The starting design is a nanobody of 122 residues, modelled against the UPF0250 protein CAL65_01240 with its CDR2 at the centre of the interface.

Target sequence: MTADDDTLFDFPCRFPIKAMGLANNDIRPTVAALVREHAADVSDEDIQVTPSRNGKYVSVTVTITATSREQLDTIYLALNDHDAIVMTL

Starting design: QVQLVESGGGMVQPGGSLRLSCAASGFTFSNYAMSWVRRAPGKGPEWVSTITRIGLFTYYADSVKGRFTISRDNAKNTLYLQMNSLKPEDTALYYCARVGVDDDTGDFYDHWGQGTQVTVSS

Residues are numbered sequentially along each chain, not by an antibody scheme. All structures and effects on binding described here are computed, not measured in a laboratory.

In CDR2, Leu56 and Phe57 lie along the target helix bearing Asp73, Tyr76, Leu77 and Asn80, while Arg53 and Tyr59 hydrogen-bond to the target's backbone. Binder Ala33, Trp47 and Thr50 cover the end of the target chain at Met87 and Leu89, and CDR3 reaches across the neighbouring strands.

The first mutant, D103Q, removes the charge from a CDR3 aspartate that rests against target Thr50. Given this mutation, the variant is expected to bind about as well as the starting design, which remains the parent sequence. The glutamine only grazes that threonine, so the original contact probably contributes little.

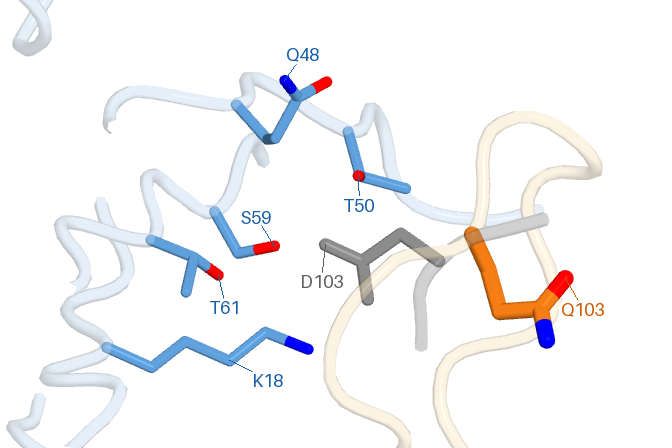
D103Q is shown with target Lys18, Gln48, Thr50, Ser59 and Thr61, with the old side chain gray, the new one orange and target residues blue. In every panel, a dashed line is a polar contact in that particular model; some don't hold up in repeat predictions, and the text doesn't count them.

G55L adds a side chain to a CDR2 glycine that has no lasting contact with the target. With it included, the binder is predicted to outbind the parent sequence, and the mutation is kept. Leu55 lies against target Asp73 and Leu77, and covering this helical surface plausibly outweighs the loss of a CDR3 salt bridge and some contacts of binder Thr52.

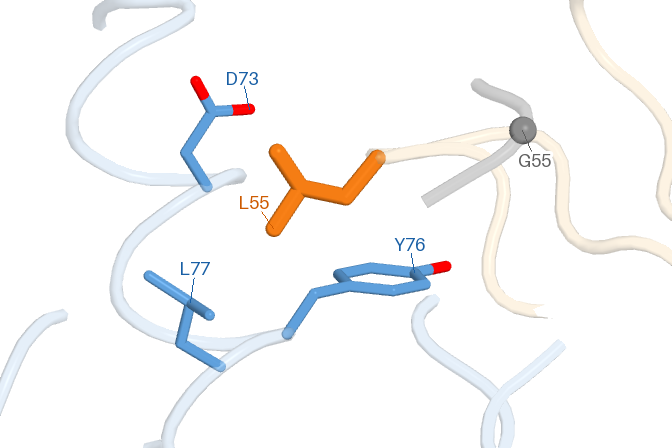
G55L is shown with target Asp73, Tyr76 and Leu77, the old binder superposed on the new pose.

G100E/V101I alters CDR3, where the Gly100 backbone hydrogen-bonds to target Lys18 and Val101 touches target Pro16. Of the parent sequence and this mutant, the better predicted binder is the mutant, and both mutations are carried forward. Glu100 merely brushes Lys18, while Ile101 meets target Thr50. Binder Gly106 and Asp107 now engage target Arg53, although binder Arg53 and Asp103 lose polar contacts. The loop may be better seated, but neither mutation can be credited alone.

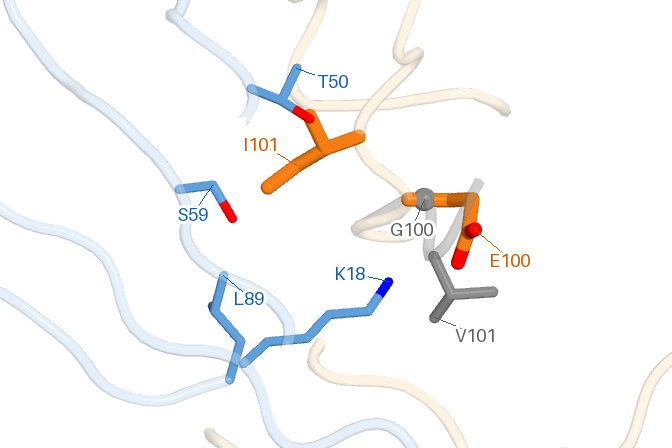
G100E/V101I is shown with target Lys18, Thr50, Ser59 and Leu89, the old binder superposed on the new pose.

S30W enlarges a CDR1 serine that scarcely reaches target Leu8. The model suggests that affinity is higher than before, and Trp30 joins the parent sequence. Its ring rests on target Leu8 and Phe9, probably burying a hydrophobic patch that serine is too small to cover.

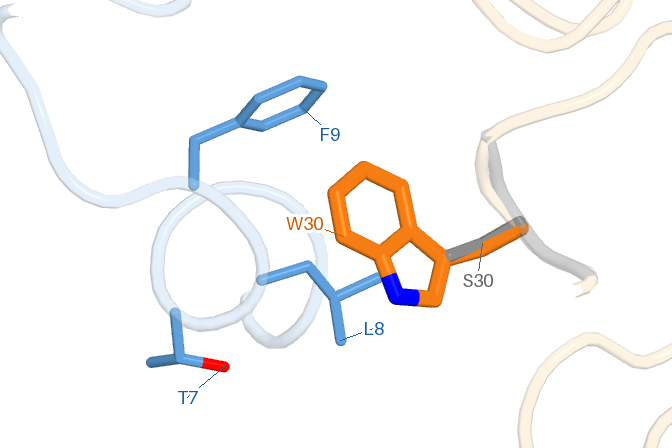
S30W is shown with target Thr7, Leu8 and Phe9.

R53S shortens the CDR2 arginine that lies against target Phe15 and Leu89 and hydrogen-bonds to the backbone of target Pro16. The variant is expected to fall far short of the parent sequence. Serine makes only glancing contact with target Phe15, Tyr76 and Leu89, and apparently lacks the length to fill the site or reach the backbone.

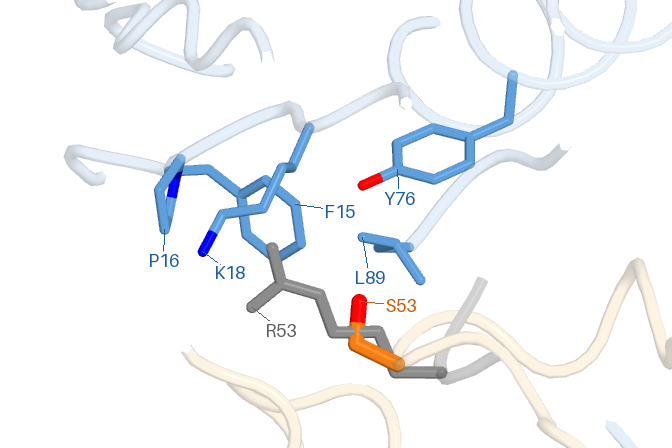
R53S is shown with target Phe15, Pro16, Lys18, Tyr76 and Leu89.

G106K replaces the CDR3 glycine whose backbone pairs with that of target Arg53. With lysine here, the binder is predicted to underperform the parent sequence by a wide margin. The hydrogen bond gives way to faint contacts with target Arg53 and Asn54. The loop may need glycine's flexibility, and a positive charge beside an arginine could add repulsion.

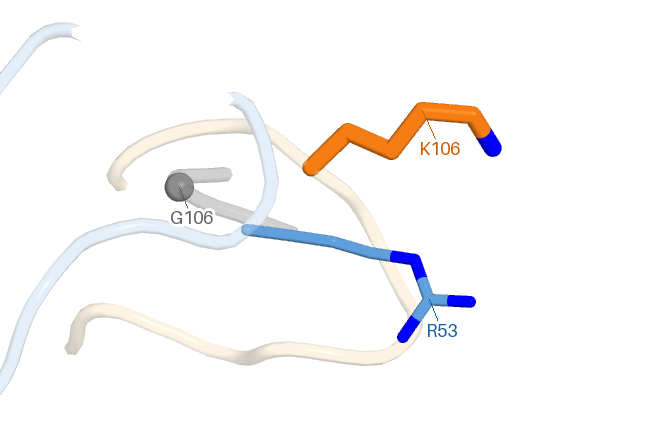
G106K is shown with target Arg53, the old binder superposed on the new pose.

R53I/F57R changes both the CDR2 arginine that contacts target Phe15, Pro16 and Leu89 and the phenylalanine that covers target Tyr76, Leu77 and Asn80. Of the two sequences, the parent is by far the better predicted binder. The mutant cannot be placed reliably on the target, so its contacts are unknown and the loss cannot be divided between the mutations.

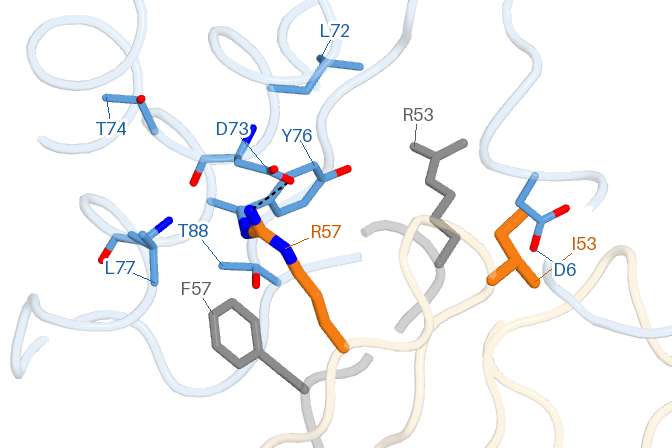
R53I/F57R is shown with target Asp6, Leu72, Asp73, Thr74, Tyr76, Leu77 and Thr88.

Y59K replaces the CDR2 tyrosine that leans on target Met87 and hydrogen-bonds to target Asn80 and Thr88, including the latter's backbone. The model puts affinity much lower than before, and no dependable binding geometry emerges. A flexible, charged lysine presumably cannot stand in for a rigid ring that both covers methionine and positions a hydroxyl.

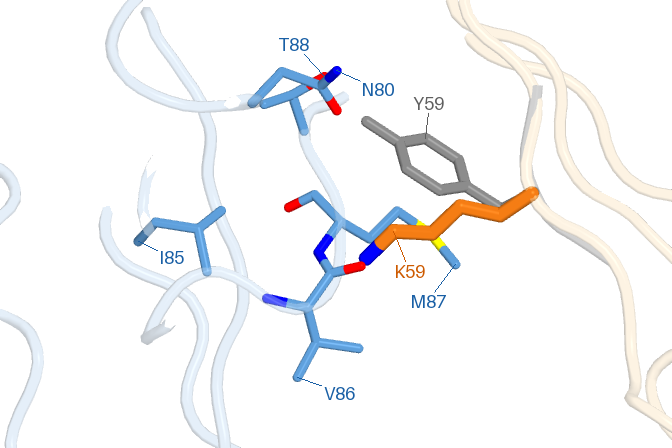
Y59K is shown with target Asn80, Ile85, Val86, Met87 and Thr88, the mutant superposed on the earlier pose.

T105E puts an acid in place of a CDR3 threonine that just skims target Arg53. Given this change, binding is expected to be far weaker than that of the parent sequence. Glu105 hardly reaches target Thr50, while binder Gly106 loses its backbone bond and binder Asp103 releases target Gln48 and Thr50. The cost seems to come from disturbing the surrounding loop.

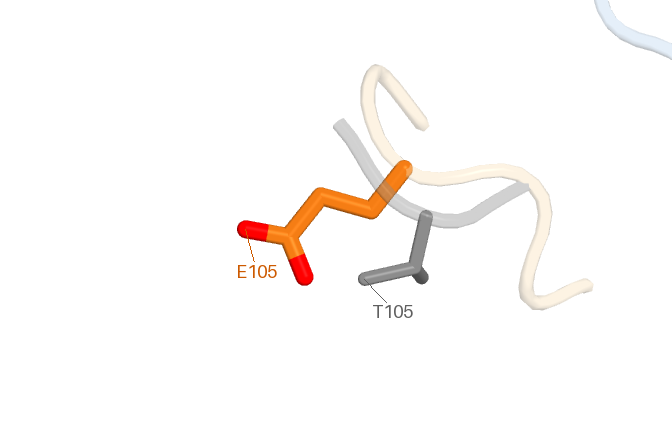
T105E is shown with the old binder superposed on the new pose and no target residue near enough to draw.

F57H places a smaller, more polar ring where binder Phe57 covers target Tyr76, Leu77 and Asn80. With it, the binder is predicted to trail far behind the parent sequence. Histidine keeps Tyr76 and Asn80 but loses Leu77, and in CDR3, Asp103 and Phe108 leave target Gln48 and Leu89. These modest changes do not clearly explain so large a drop.

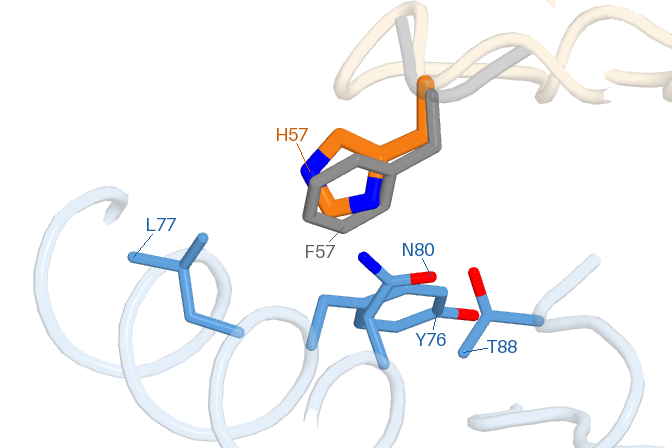
F57H is shown with target Tyr76, Leu77, Asn80 and Thr88.

N31D introduces a charge at a CDR1 asparagine in marginal contact with target Phe15. Between parent sequence and mutant, the prediction favors the parent. Asp31 finds no stable partner, and an unpaired carboxylate near a hydrophobic patch may be unfavorable.

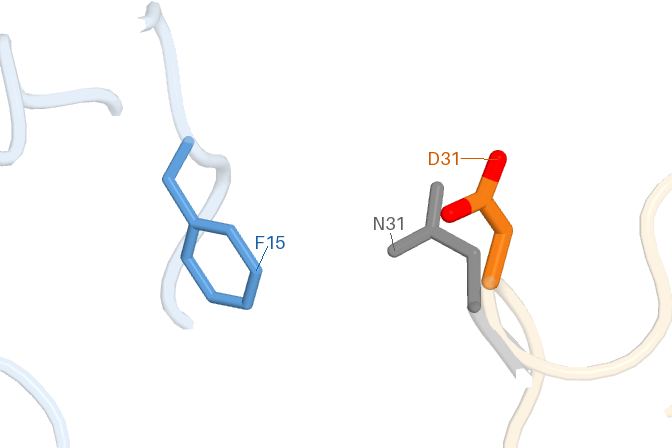
N31D is shown with target Phe15.

F57R, now alone, exchanges the binder's ring over target Tyr76, Leu77 and Asn80 for a long cationic side chain. The model suggests that this leaves affinity far lower, and the binder's placement becomes uncertain. Arginine may be hard to accommodate against this helix, although there are no reliable contacts to confirm it.

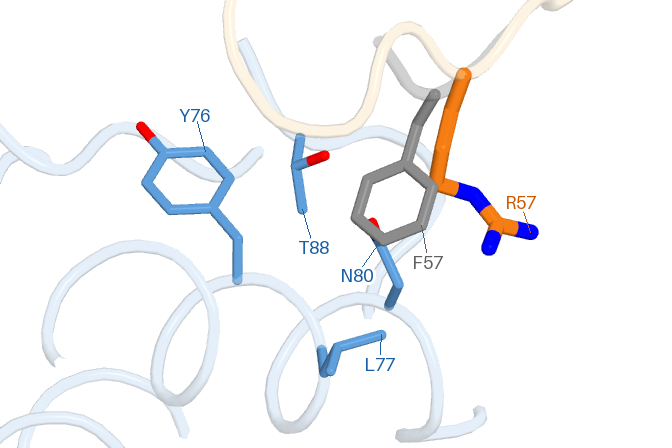
F57R is shown with target Tyr76, Leu77, Asn80 and Thr88.

W30F trims the CDR1 aromatic residue that rests on target Leu8 and Phe9. The variant is expected to roughly equal the parent sequence, which keeps its tryptophan. Phe30 touches the same residues, suggesting that either ring covers the patch adequately.

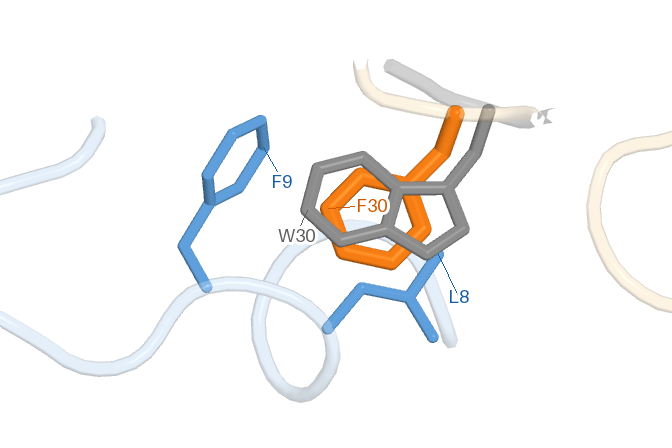
W30F is shown with target Leu8 and Phe9.

I54F enlarges the CDR2 isoleucine that sits among target Phe9, Phe15, Leu72 and Tyr76. With phenylalanine here, the binder is predicted to underperform the parent sequence. The ring retains those neighbours and adds target Arg69, so lost contacts are not the explanation; the pocket may simply fit isoleucine's shape better.

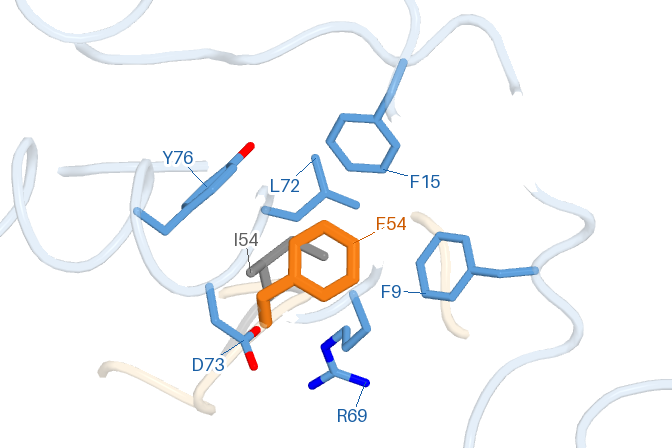
I54F is shown with target Phe9, Phe15, Arg69, Leu72, Asp73 and Tyr76.

T52S removes a methyl group from a CDR2 threonine that now only brushes target Thr88 and Leu89. Of the two sequences, the better predicted binder is the mutant, which becomes the parent sequence. Ser52 settles against Leu89 and binder Tyr59 closes onto Thr88, as though the smaller residue lets CDR2 sit more snugly.

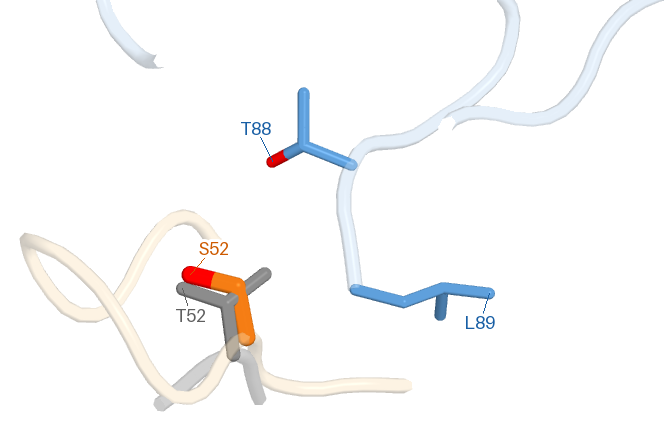
T52S is shown with target Thr88 and Leu89.

F57H recurs in the binder that carries Ser52, where Phe57 still covers target Tyr76, Leu77 and Asn80. The model now leaves affinity about where it was, and phenylalanine is retained. Histidine again loses Leu77, but the CDR3 contacts persist and binder Arg53 gains a hydrogen bond to target Tyr76. Since the two backgrounds differ only by T52S, serine appears to make this exchange tolerable.

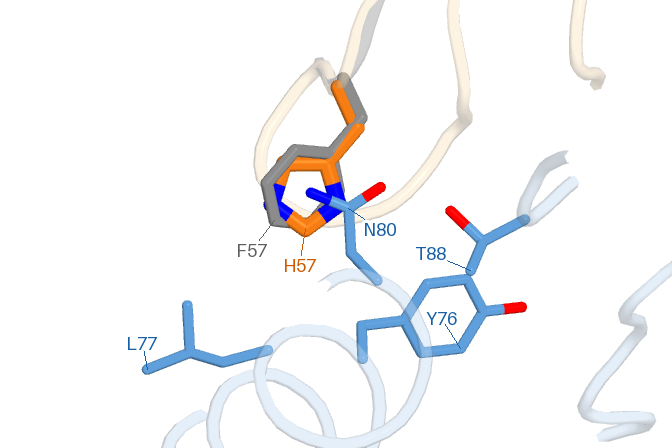
F57H is shown with target Tyr76, Leu77, Asn80 and Thr88.

I54F/D107Y changes the binder isoleucine among target Phe9, Phe15, Leu72 and Tyr76, together with the CDR3 aspartate that forms a salt bridge with target Arg53. Given both mutations, the variant is expected to fall far short of the parent sequence. The binder shifts: Phe54 trades target Phe15 for Arg69 and Asp73, Tyr107 holds no lasting contact, and binder Asp103 leaves target Gln48 and Thr50. Losing the salt bridge may compound the cost of I54F, but neither mutation is examined alone in this background.

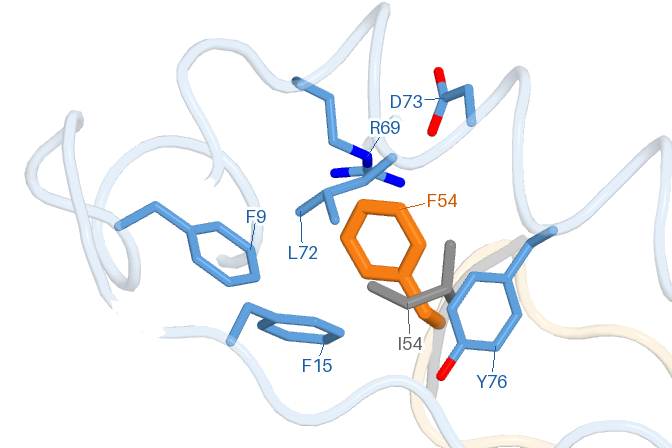
The I54F mutation is shown with target Phe9, Phe15, Arg69, Leu72, Asp73 and Tyr76.

F108I replaces the CDR3 ring that lies against target Met20 and Leu89. With isoleucine, the binder is predicted to track the parent sequence closely, and the mutation is not adopted. Ile108 keeps only a slight touch on Met20, so the ring's contacts seem to add little.

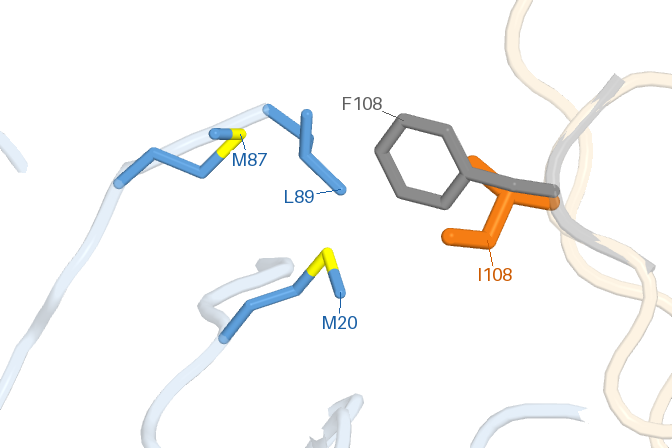
F108I is shown with target Met20, Met87 and Leu89.

F57S removes the binder's ring over target Tyr76, Leu77 and Asn80 altogether. Neither sequence is clearly the better predicted binder, and the parent stands. Ser57 hydrogen-bonds to Asn80, binder Arg53 and Leu55 engage Tyr76, and the backbone of binder Ile54 bonds to target Arg69. These gains may offset the missing ring.

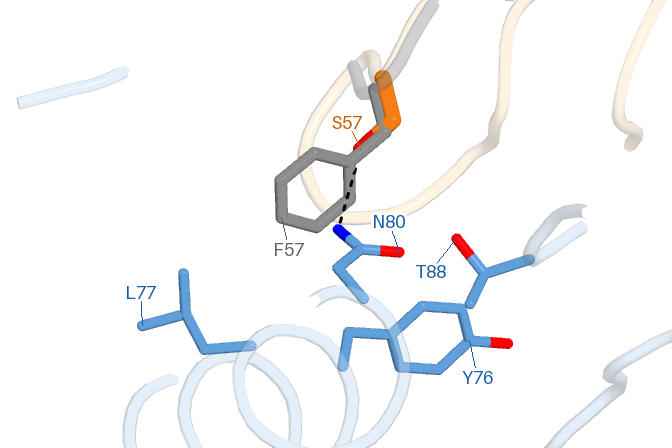
F57S is shown with target Tyr76, Leu77, Asn80 and Thr88.

The best design overall carries S30W/T52S/G55L/G100E/V101I. It is predicted to bind far better than the starting design, and its interface is modelled with confidence.

Final design: QVQLVESGGGMVQPGGSLRLSCAASGFTFWNYAMSWVRRAPGKGPEWVSTISRILLFTYYADSVKGRFTISRDNAKNTLYLQMNSLKPEDTALYYCARVEIDDDTGDFYDHWGQGTQVTVSS

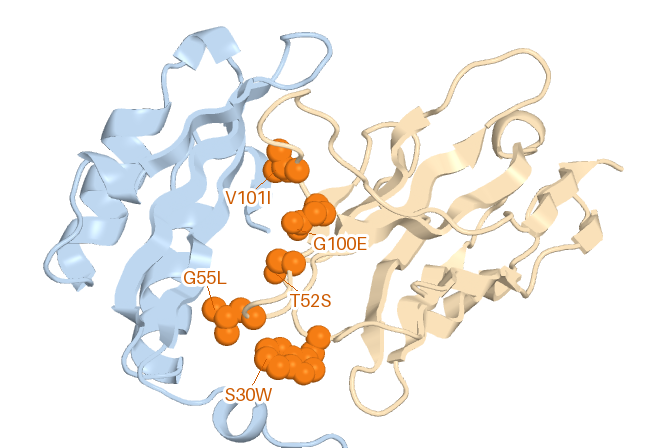
The final complex is shown with the target pale blue, the binder pale orange and the side chains that differ from the start as orange spheres.

Against this target, the predictions favor a binder anchored through CDR2, with the long Arg53 and the aromatic Tyr59 each combining nonpolar contact with hydrogen bonds to the target's backbone. Around them, they favor a small serine at binder position 52, isoleucine in the hydrophobic pocket at 54 and leucine against the helix at 55. In CDR1, either tryptophan or phenylalanine at 30 covers target Leu8 and Phe9. In CDR3, they favor Glu100 and Ile101 as a pair, with Gly106 and Asp107 holding target Arg53 through a backbone bond and a salt bridge.

Binder position 108 accepts isoleucine, and position 57 accepts histidine or serine when Ser52 is present. The changes the predictions advise against are shortening the binder's Arg53, placing phenylalanine at 54, and introducing charge as Asp31, Arg57, Lys59, Glu105 or Lys106, even where the original side chain makes almost no contact with the target.